# Shaping a nanobody against the copper chaperone PCu(A)C

An arginine stands out at this site on the bacterial copper chaperone PCu(A)C. Its long, charged side chain sits on a strand near an isoleucine and several methionines, with proline-rich loops alongside. All structures here are computed, and the effect of each change is inferred from how a model rates the predicted interface, with nothing measured.

Target: MKRLSFFLIFFSLIASGNANAHIEVSNSWARLIPNGMGALFLEIQNSHSEPDILIKASSPNAKSVMIHKTERKNNITSMQHLMKGINIPANGNISLKPGSYHIMLSGLDKSLELGDKIEVTLEFNKNKSITVQPVLKIKPPIYN

Starting nanobody: EVQLVESGGGLVQAGGSLRLSCVASGIDVRKSFLAWYRQPPGNERDWVATIWEGSTNYADSVKGRFTVSRDNAKNTLYLQMNSLEPEDTATYYCWDAMLNIWGQGTLVTVSS

A model of the two together, with the target as the first chain:
């Protein structure tokens, strides 16, 4: 235990930073929408002291994948395409959920059904890409 | 809060036309993923039409007869239904796909 203590005080900030400086993605699921559309929701946690950016998402199951934000301005909810991605704060988290951020999938295979899984790869500016396999659903309830 | 309110349903003879309205509050229909669904008596809800940005799509059973459109000034989604058939009898619902919010529905009855 202590054999790394002082090398790890210097190198353990670097090694601890590297061992703990990663993005974790959890609770992925997608709402299946008619005409080959989907909305992907998930949680992103950044345990590093530096911020990151979710730049892009892709899927072999979709022809187009775009990052969106649902905003509420002056009591009006609307969707906006985020061409520059989503900023992931240092020591923080971002929730992709109804009423906030989400990932739009277009051109999904028409053979996909409820309960099927698709593959989505999330690309980050600083961290390695993360692949998730969200389940296709119609409902969880929307919370206002 | 966010609400979708359908209206314009009623009794119509086969071959007739009807326009349904979905008045939205709390969302901007111009920047929302909206759809029409219908539920025939005793059956599951069926997809009818979708509108997102400049793109519209229709179920095969209504293609060429139904048209979805928006009036941005009134924040309203429309479903123009032409050449109605008895099989079009259903409660029609407006749906916001991202928020998963439904209206209460408006009944359309098509008599022979």
């Amino acid at each position: 235990m202590k054999r790394l203590s002082f090398f790890l005080i210097f190198f353990s900030l670097i090694a601890s930073g590297n061992a703990n400086a990663h993005i974790e993605v959890s609770n992925s699921w997608a709402r299946l929408i008619p005409n080959g559309m989907g909305a992907l929701f998930l949680e992103i946690q950044n345990s590093h002291s530096e911020p990151d950016i979710l730049i892009k998402a892709s899927s072999p199951n979709a022809k187009s994948v775009m990052i969106h934000k649902t905003e509420r301005k002056n009591n009006i909810t609307s969707m906006q395409h985020l061409m520059k991605g989503i900023n992931i704060p240092a020591n923080g988290n971002i929730s992709l959920k109804p009423g906030s951020y989400h990932i739009m999938l277009s051109g999904l295979d028409k053979s996909l059904e409820l309960g099927d899984k698709i593959e989505v790869t999330l690309e980050f500016n600083k961290n390695k890409s993360i692949t998730v396999q969200p389940v296709l659903k119609i409902k969880p309830p929307i919370y206002n | 809060e966010v609400q979708l309110v359908e209206s314009g349903g009623g009794l119509v003879q086969a071959g007739g036309s009807l326009r349904l309205s979905c008045v939205a509050s709390g969302i901007d229909v111009r920047k929302s993923f909206l759809a029409w669904y219908r539920q025939p008596p005793g059956n599951e809800r069926d997809w009818v039409a979708t509108i997102w940005e400049g793109s519209t799509n229709y179920a095969d059973s209504v293609k060429g007869r139904f048209t979805v459109s928006r009036d941005n000034a009134k924040n309203t989604l429309y479903l123009q239904m032409n050449s109605l058939e008895p099989e079009d009898t259903a409660t029609y619902y407006c749906w916001d796909a991202m928020l998963n919010i439904w209206g209460q529905g408006t009944l359309v009855t098509v008599s022979s």

Numbering is sequential along each chain, with no antibody scheme applied. Each trial modifies the current lead, initially the starting nanobody, and is compared with it.

## CDR1 and the target's Thr77 strand

Trial 1 puts isoleucine in place of Gly26, glycine in place of Ala97 and phenylalanine in place of Ile101, and ranks worse. In the lead, Gly26 hydrogen-bonds through its backbone to the target's Thr77, Ala97 meets the target's Arg31 and Ile33, and Ile101 has no steady contact. The variant has no reliable pose, so the cause is unclear.

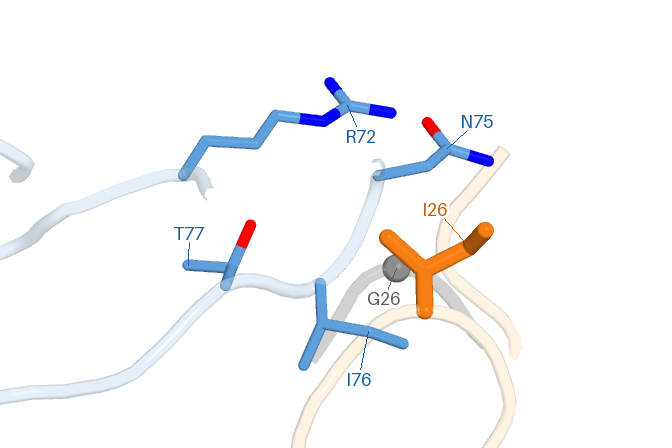
Isoleucine in place of Gly26 near Arg72, Asn75 and Thr77, with the old side chain gray, the new one orange and target residues blue. Only one of the repeated predictions is pictured each time, with dashes for its possible hydrogen bonds; the text goes by what most predictions agree on, which may be fewer bonds.

Trial 2 uses asparagine in place of Gly26, proline in place of Asp28 and arginine in place of Lys31. Predicted binding is reduced, and the pose is uncertain. These CDR1 positions originally pair backbone to backbone with the target's Thr77 and Met79. Proline lacks an amide hydrogen and could disrupt that pairing.

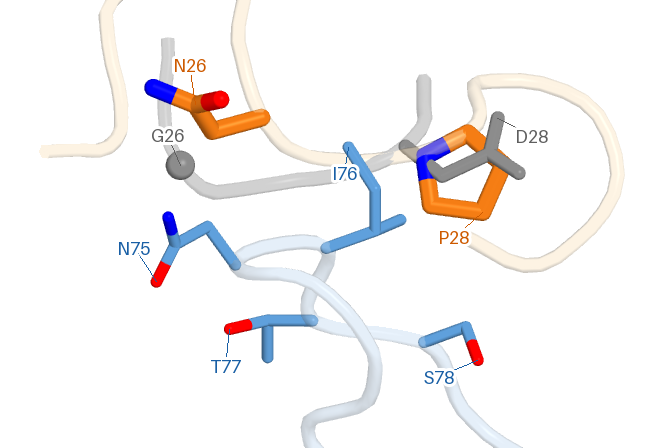
Asparagine in place of Gly26 and proline in place of Asp28, beside the target's Asn75 to Ser78.

Trial 3, with tyrosine in place of Ile27 and glycine in place of Phe33, ranks far lower and yields no trustworthy pose. Ile27 only grazes the target, but Phe33 lies against the target's Ile33, Met37 and Met104. Glycine would leave that hydrophobic patch uncovered, though the tyrosine may also contribute.

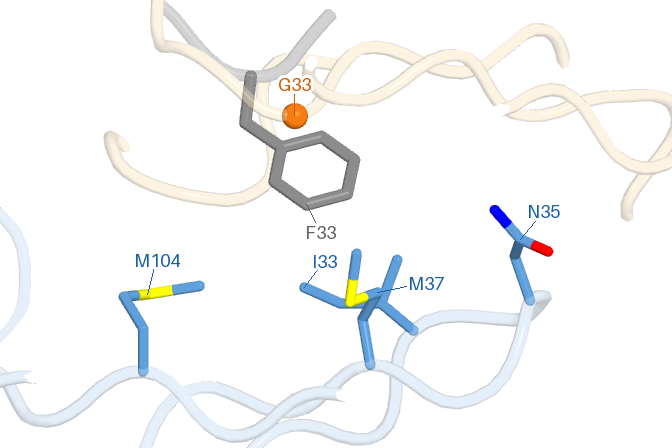
Glycine in place of Phe33, with the target's Ile33, Met37 and Met104.

## CDR3 and the surface around the target's Arg31

Trial 4 combines asparagine in place of Ser32, phenylalanine in place of Met98 and arginine in place of Asn100. It is predicted to weaken binding, with no dependable pose. Ser32 is peripheral, whereas Met98 nestles among the target's Ala39, Met79, His102 and Met104, where a rigid ring may fit poorly. The new arginine could also repel the target's Arg31.

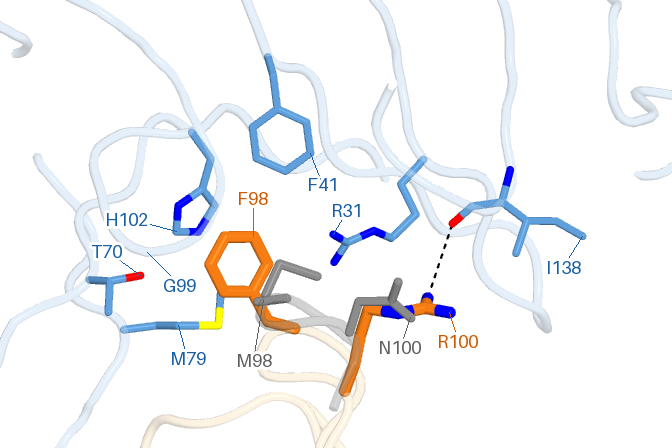
Phenylalanine in place of Met98 and arginine in place of Asn100, near the target's Arg31, Met79 and His102.

Trial 5 tests proline in place of Asn100 alone, and predicted binding is essentially unchanged. The asparagine rests on the target's Arg31 and hydrogen-bonds to the backbone of its Pro140. Proline loses that bond and only brushes Arg31, while the binder's Tyr37 picks up Pro140. The hydrogen bond appears dispensable.

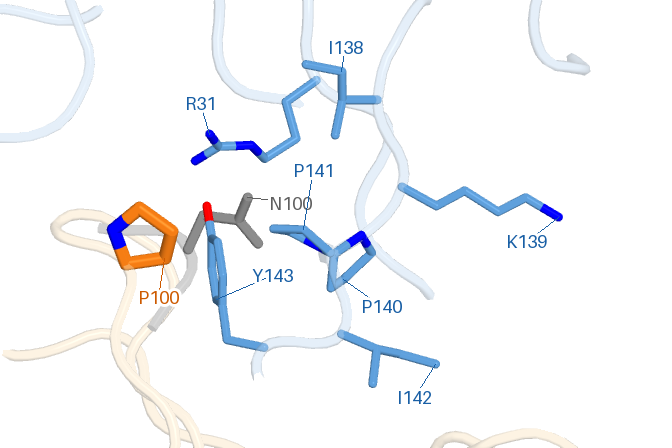
Proline in place of Asn100, with the target's Arg31 and Pro140.

Trial 6 brings glutamine in place of Ser32, aspartate in place of Thr50 and histidine in place of Leu99, and ranks much worse. Only Leu99 has a firm contact beforehand, with the target's Thr77. Aspartate in CDR2 might bury an unpaired charge, but without a credible pose that is conjecture.

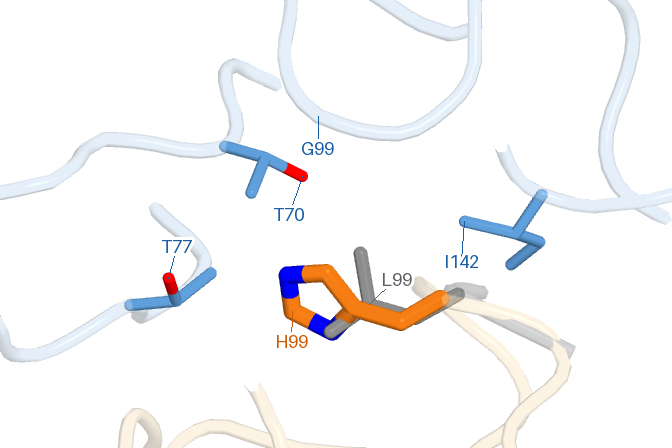
Histidine in place of Leu99, overlaid on the lead's pose near the target's Thr70, Thr77 and Gly99.

With aspartate in place of Asn100, trial 7 ranks about level. The aspartate forms a salt bridge with the target's Arg31 and gives up the bond to its Pro140. The charge pair may simply repay that loss and the cost of shedding water.

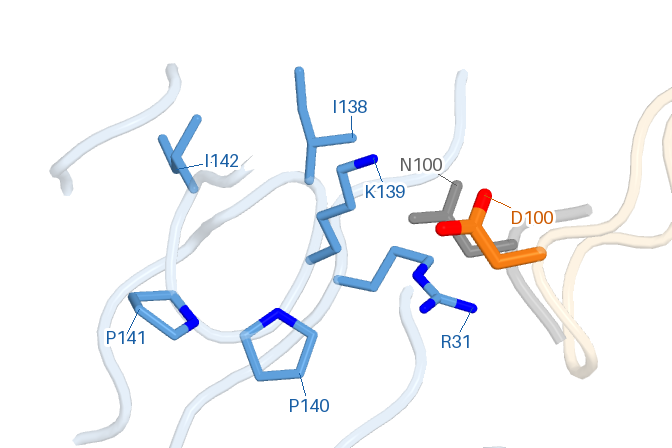
Aspartate in place of Asn100, with the target's Arg31, Lys139 and Pro140.

Trial 8 has leucine in place of Asp28, asparagine in place of Phe33 and phenylalanine in place of Leu99. Predicted binding is sharply reduced, and no pose is convincing. Positions 28 and 99 both adjoin the target's Thr77 in the lead. A small polar amide seems a poor substitute for Phe33 on its hydrophobic patch, although the changes cannot be separated.

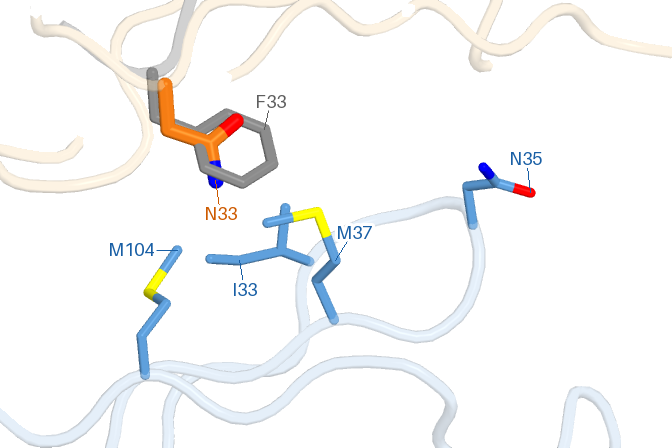
Asparagine in place of Phe33, facing the target's Ile33, Met37 and Met104.

Trial 9, isoleucine in place of Met98, is predicted to strengthen binding greatly and becomes the current lead. Isoleucine keeps the backbone hydrogen bond to the target's Arg31 and the packing against its Met79, His102 and Met104, but no longer reaches Ala39. The binder's Trp52 also gains the target's His68. The contacts hardly explain so large a gain; perhaps the branched, less flexible side chain steadies CDR3.

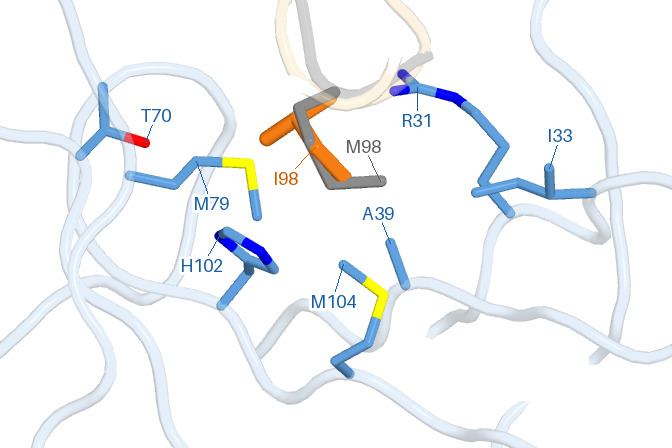
Isoleucine in place of Met98, among the target's Arg31, Met79, His102 and Met104.

## CDR2, its neighboring loops and the target's methionines

Trial 10 places alanine in place of Phe33, lysine in place of Asn57 and glycine in place of Asn100, and ranks lower. Alanine loses the ring's hydrophobic contacts, lysine drops a hydrogen bond to the target's Asn35, and glycine scarcely reaches its Arg31. The backbone bond from the binder's Lys31 to the target's Met79 also disappears, suggesting a generally looser fit.

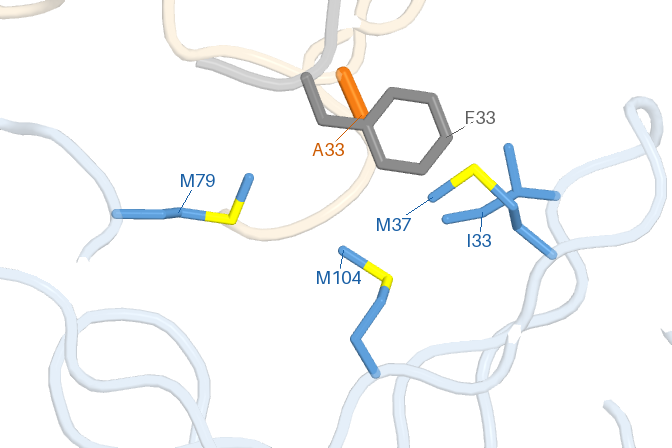
Alanine in place of Phe33, with the target's Ile33, Met37, Met79 and Met104.

Tyrosine in place of Ile27 and glutamine in place of Asn100 make up trial 11, which is predicted to diminish binding severely. Tyrosine now presses on the target's Thr77 and glutamine hydrogen-bonds to its Arg31, yet the binder's Ile98 loses its backbone bond to that arginine. The new contacts may come at the expense of how CDR3 sits.

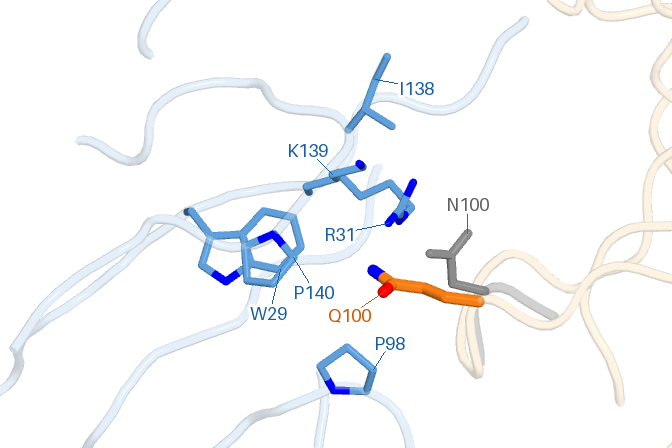
Glutamine in place of Asn100, near the target's Arg31 and Pro98.

Trial 12 pairs leucine in place of Ile27 with methionine in place of Trp52, and the ranking hardly moves. Leucine sits more firmly on the target's Thr77. Methionine retains the target's Met79 and Met104 but lets go of His68, so a smaller hydrophobic group seems adequate here.

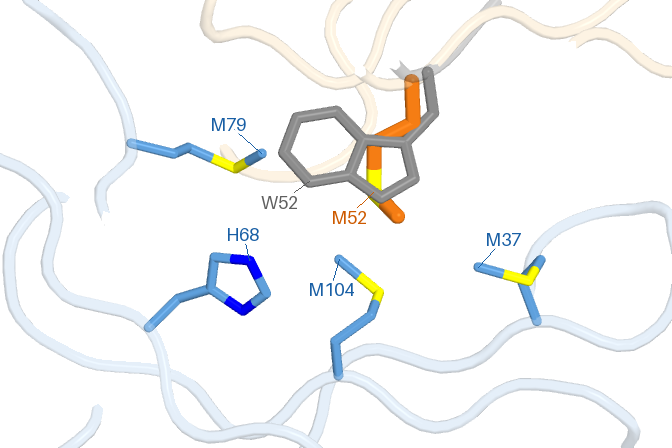
Methionine in place of Trp52, with the target's His68, Met79 and Met104.

Trial 13 introduces glutamine in place of Asn57, glutamate in place of Leu99 and glycine in place of Asn100. It ranks worse. Glutamine preserves the bond to the target's Asn35, and glutamate adds one to the backbone of its Gly99. However, glycine largely abandons the target's Arg31 and the binder's Trp52 leaves His68, losses that may outweigh the extra bond.

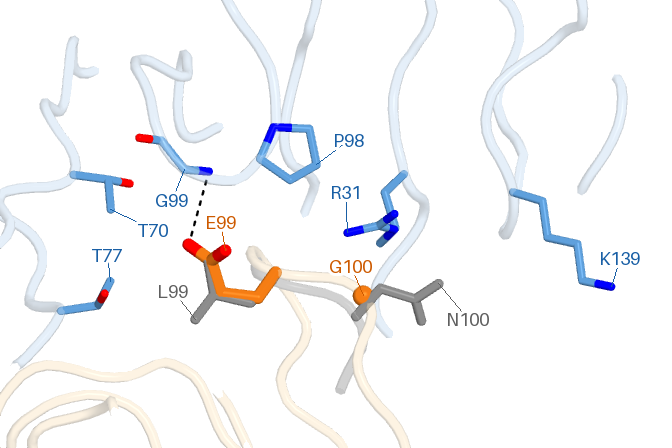
Glutamate in place of Leu99 and glycine in place of Asn100, near the target's Arg31, Pro98 and Gly99.

In trial 14, asparagine in place of Gly26 and phenylalanine in place of Trp52 are predicted to boost binding, and both are carried forward. Asparagine keeps the backbone pairing with the target's Thr77 and adds a hydrogen bond to its Asn75. Phenylalanine trades the target's His68 for Met37, so its ring lies against Met37, Met79 and Met104, a chemically favorable setting. Either change could be responsible.

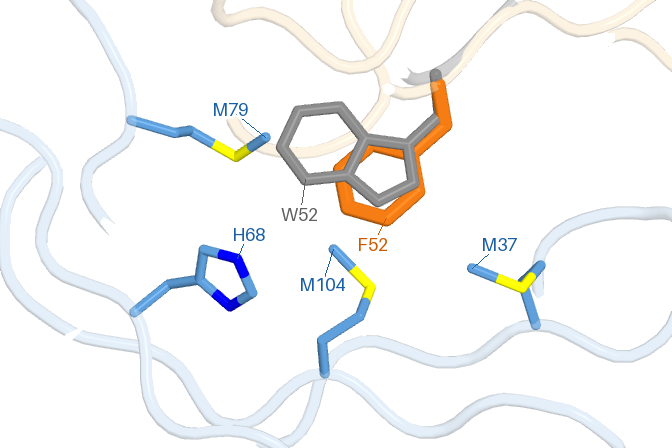
Phenylalanine in place of Trp52, with the target's Met37, His68, Met79 and Met104.

Trial 15 sets tyrosine in place of Asn57, valine in place of Ala97 and proline in place of Asn100. Predicted binding is improved, making this the current lead. Tyrosine exchanges the hydrogen bond to the target's Asn35 for packing against Asn35 and Met37. Valine keeps its backbone bond to the target's Arg31 and now also leans on that residue, while proline contacts the target's Arg31 and Pro98. Broader nonpolar coverage probably helps, even though the binder's Ile98 slips off the target's Met104. Proline alone was neutral earlier, but in a different background.

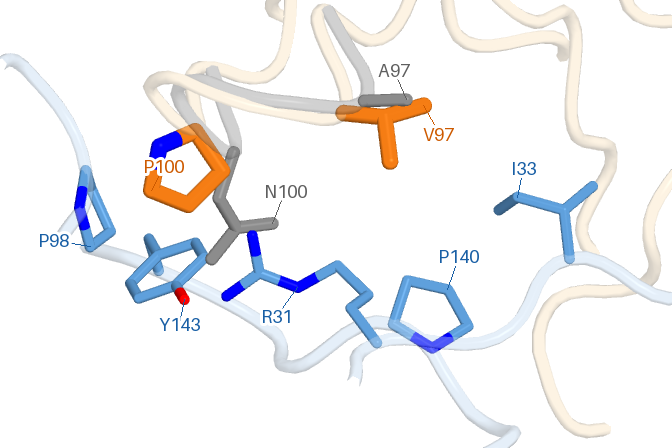
Valine in place of Ala97 and proline in place of Asn100, around the target's Arg31, Ile33 and Pro98.

Trial 16 tries isoleucine in place of Ser32, glutamine in place of Tyr57 and tyrosine in place of Val97, and ranks far worse. Isoleucine gains the target's Met79, while glutamine restores the Asn35 bond but loses Met37. Tyrosine reaches the target's Pro34, and neither it nor the binder's Trp95 packs against Arg31 any longer. The ring may be too bulky for this position.

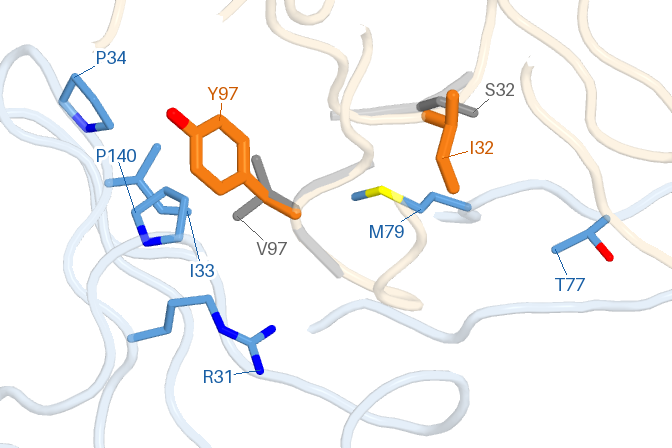
Tyrosine in place of Val97 and isoleucine in place of Ser32, near the target's Arg31, Pro34 and Met79.

## The interface as a whole

The best design comes from trial 15. It carries Asn26, Phe52, Tyr57, Val97, Ile98 and Pro100, ranks far above the start and has a confidently predicted interface.

Final nanobody: EVQLVESGGGLVQAGGSLRLSCVASNIDVRKSFLAWYRQPPGNERDWVATIFEGSTYYADSVKGRFTVSRDNAKNTLYLQMNSLEPEDTATYYCWDVILPIWGQGTLVTVSS

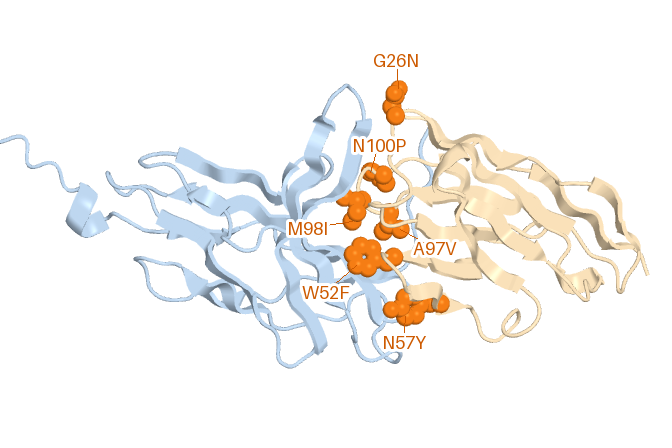
The final complex, with the target pale blue, the binder pale orange and changed side chains as orange spheres.

The predictions favor compact nonpolar side chains in CDR3, covering the target's Arg31, Ile33, Met79 and His102. Isoleucine at binder position 98 is the only gain traced to a single change. Valine suits 97, and 100 accepts proline, asparagine or aspartate, with no evident reward for a salt bridge.

They also favor aromatic rings at binder positions 33, 52 and 57 over the target's methionine patch. CDR1 should keep its backbone pairing with the target's Thr77 and Met79, with asparagine at 26 reaching Asn75. The framework tryptophans at 47 and 102, together with Trp95, cover the target's Ile33 and nearby prolines.

Changes to avoid include small or polar replacements for Phe33, tyrosine at 27, rings at 97 or 98, glycine at 97 or 100, and replacing Ser32 or Leu99. All of these were tested only alongside other changes, so each warning is tentative.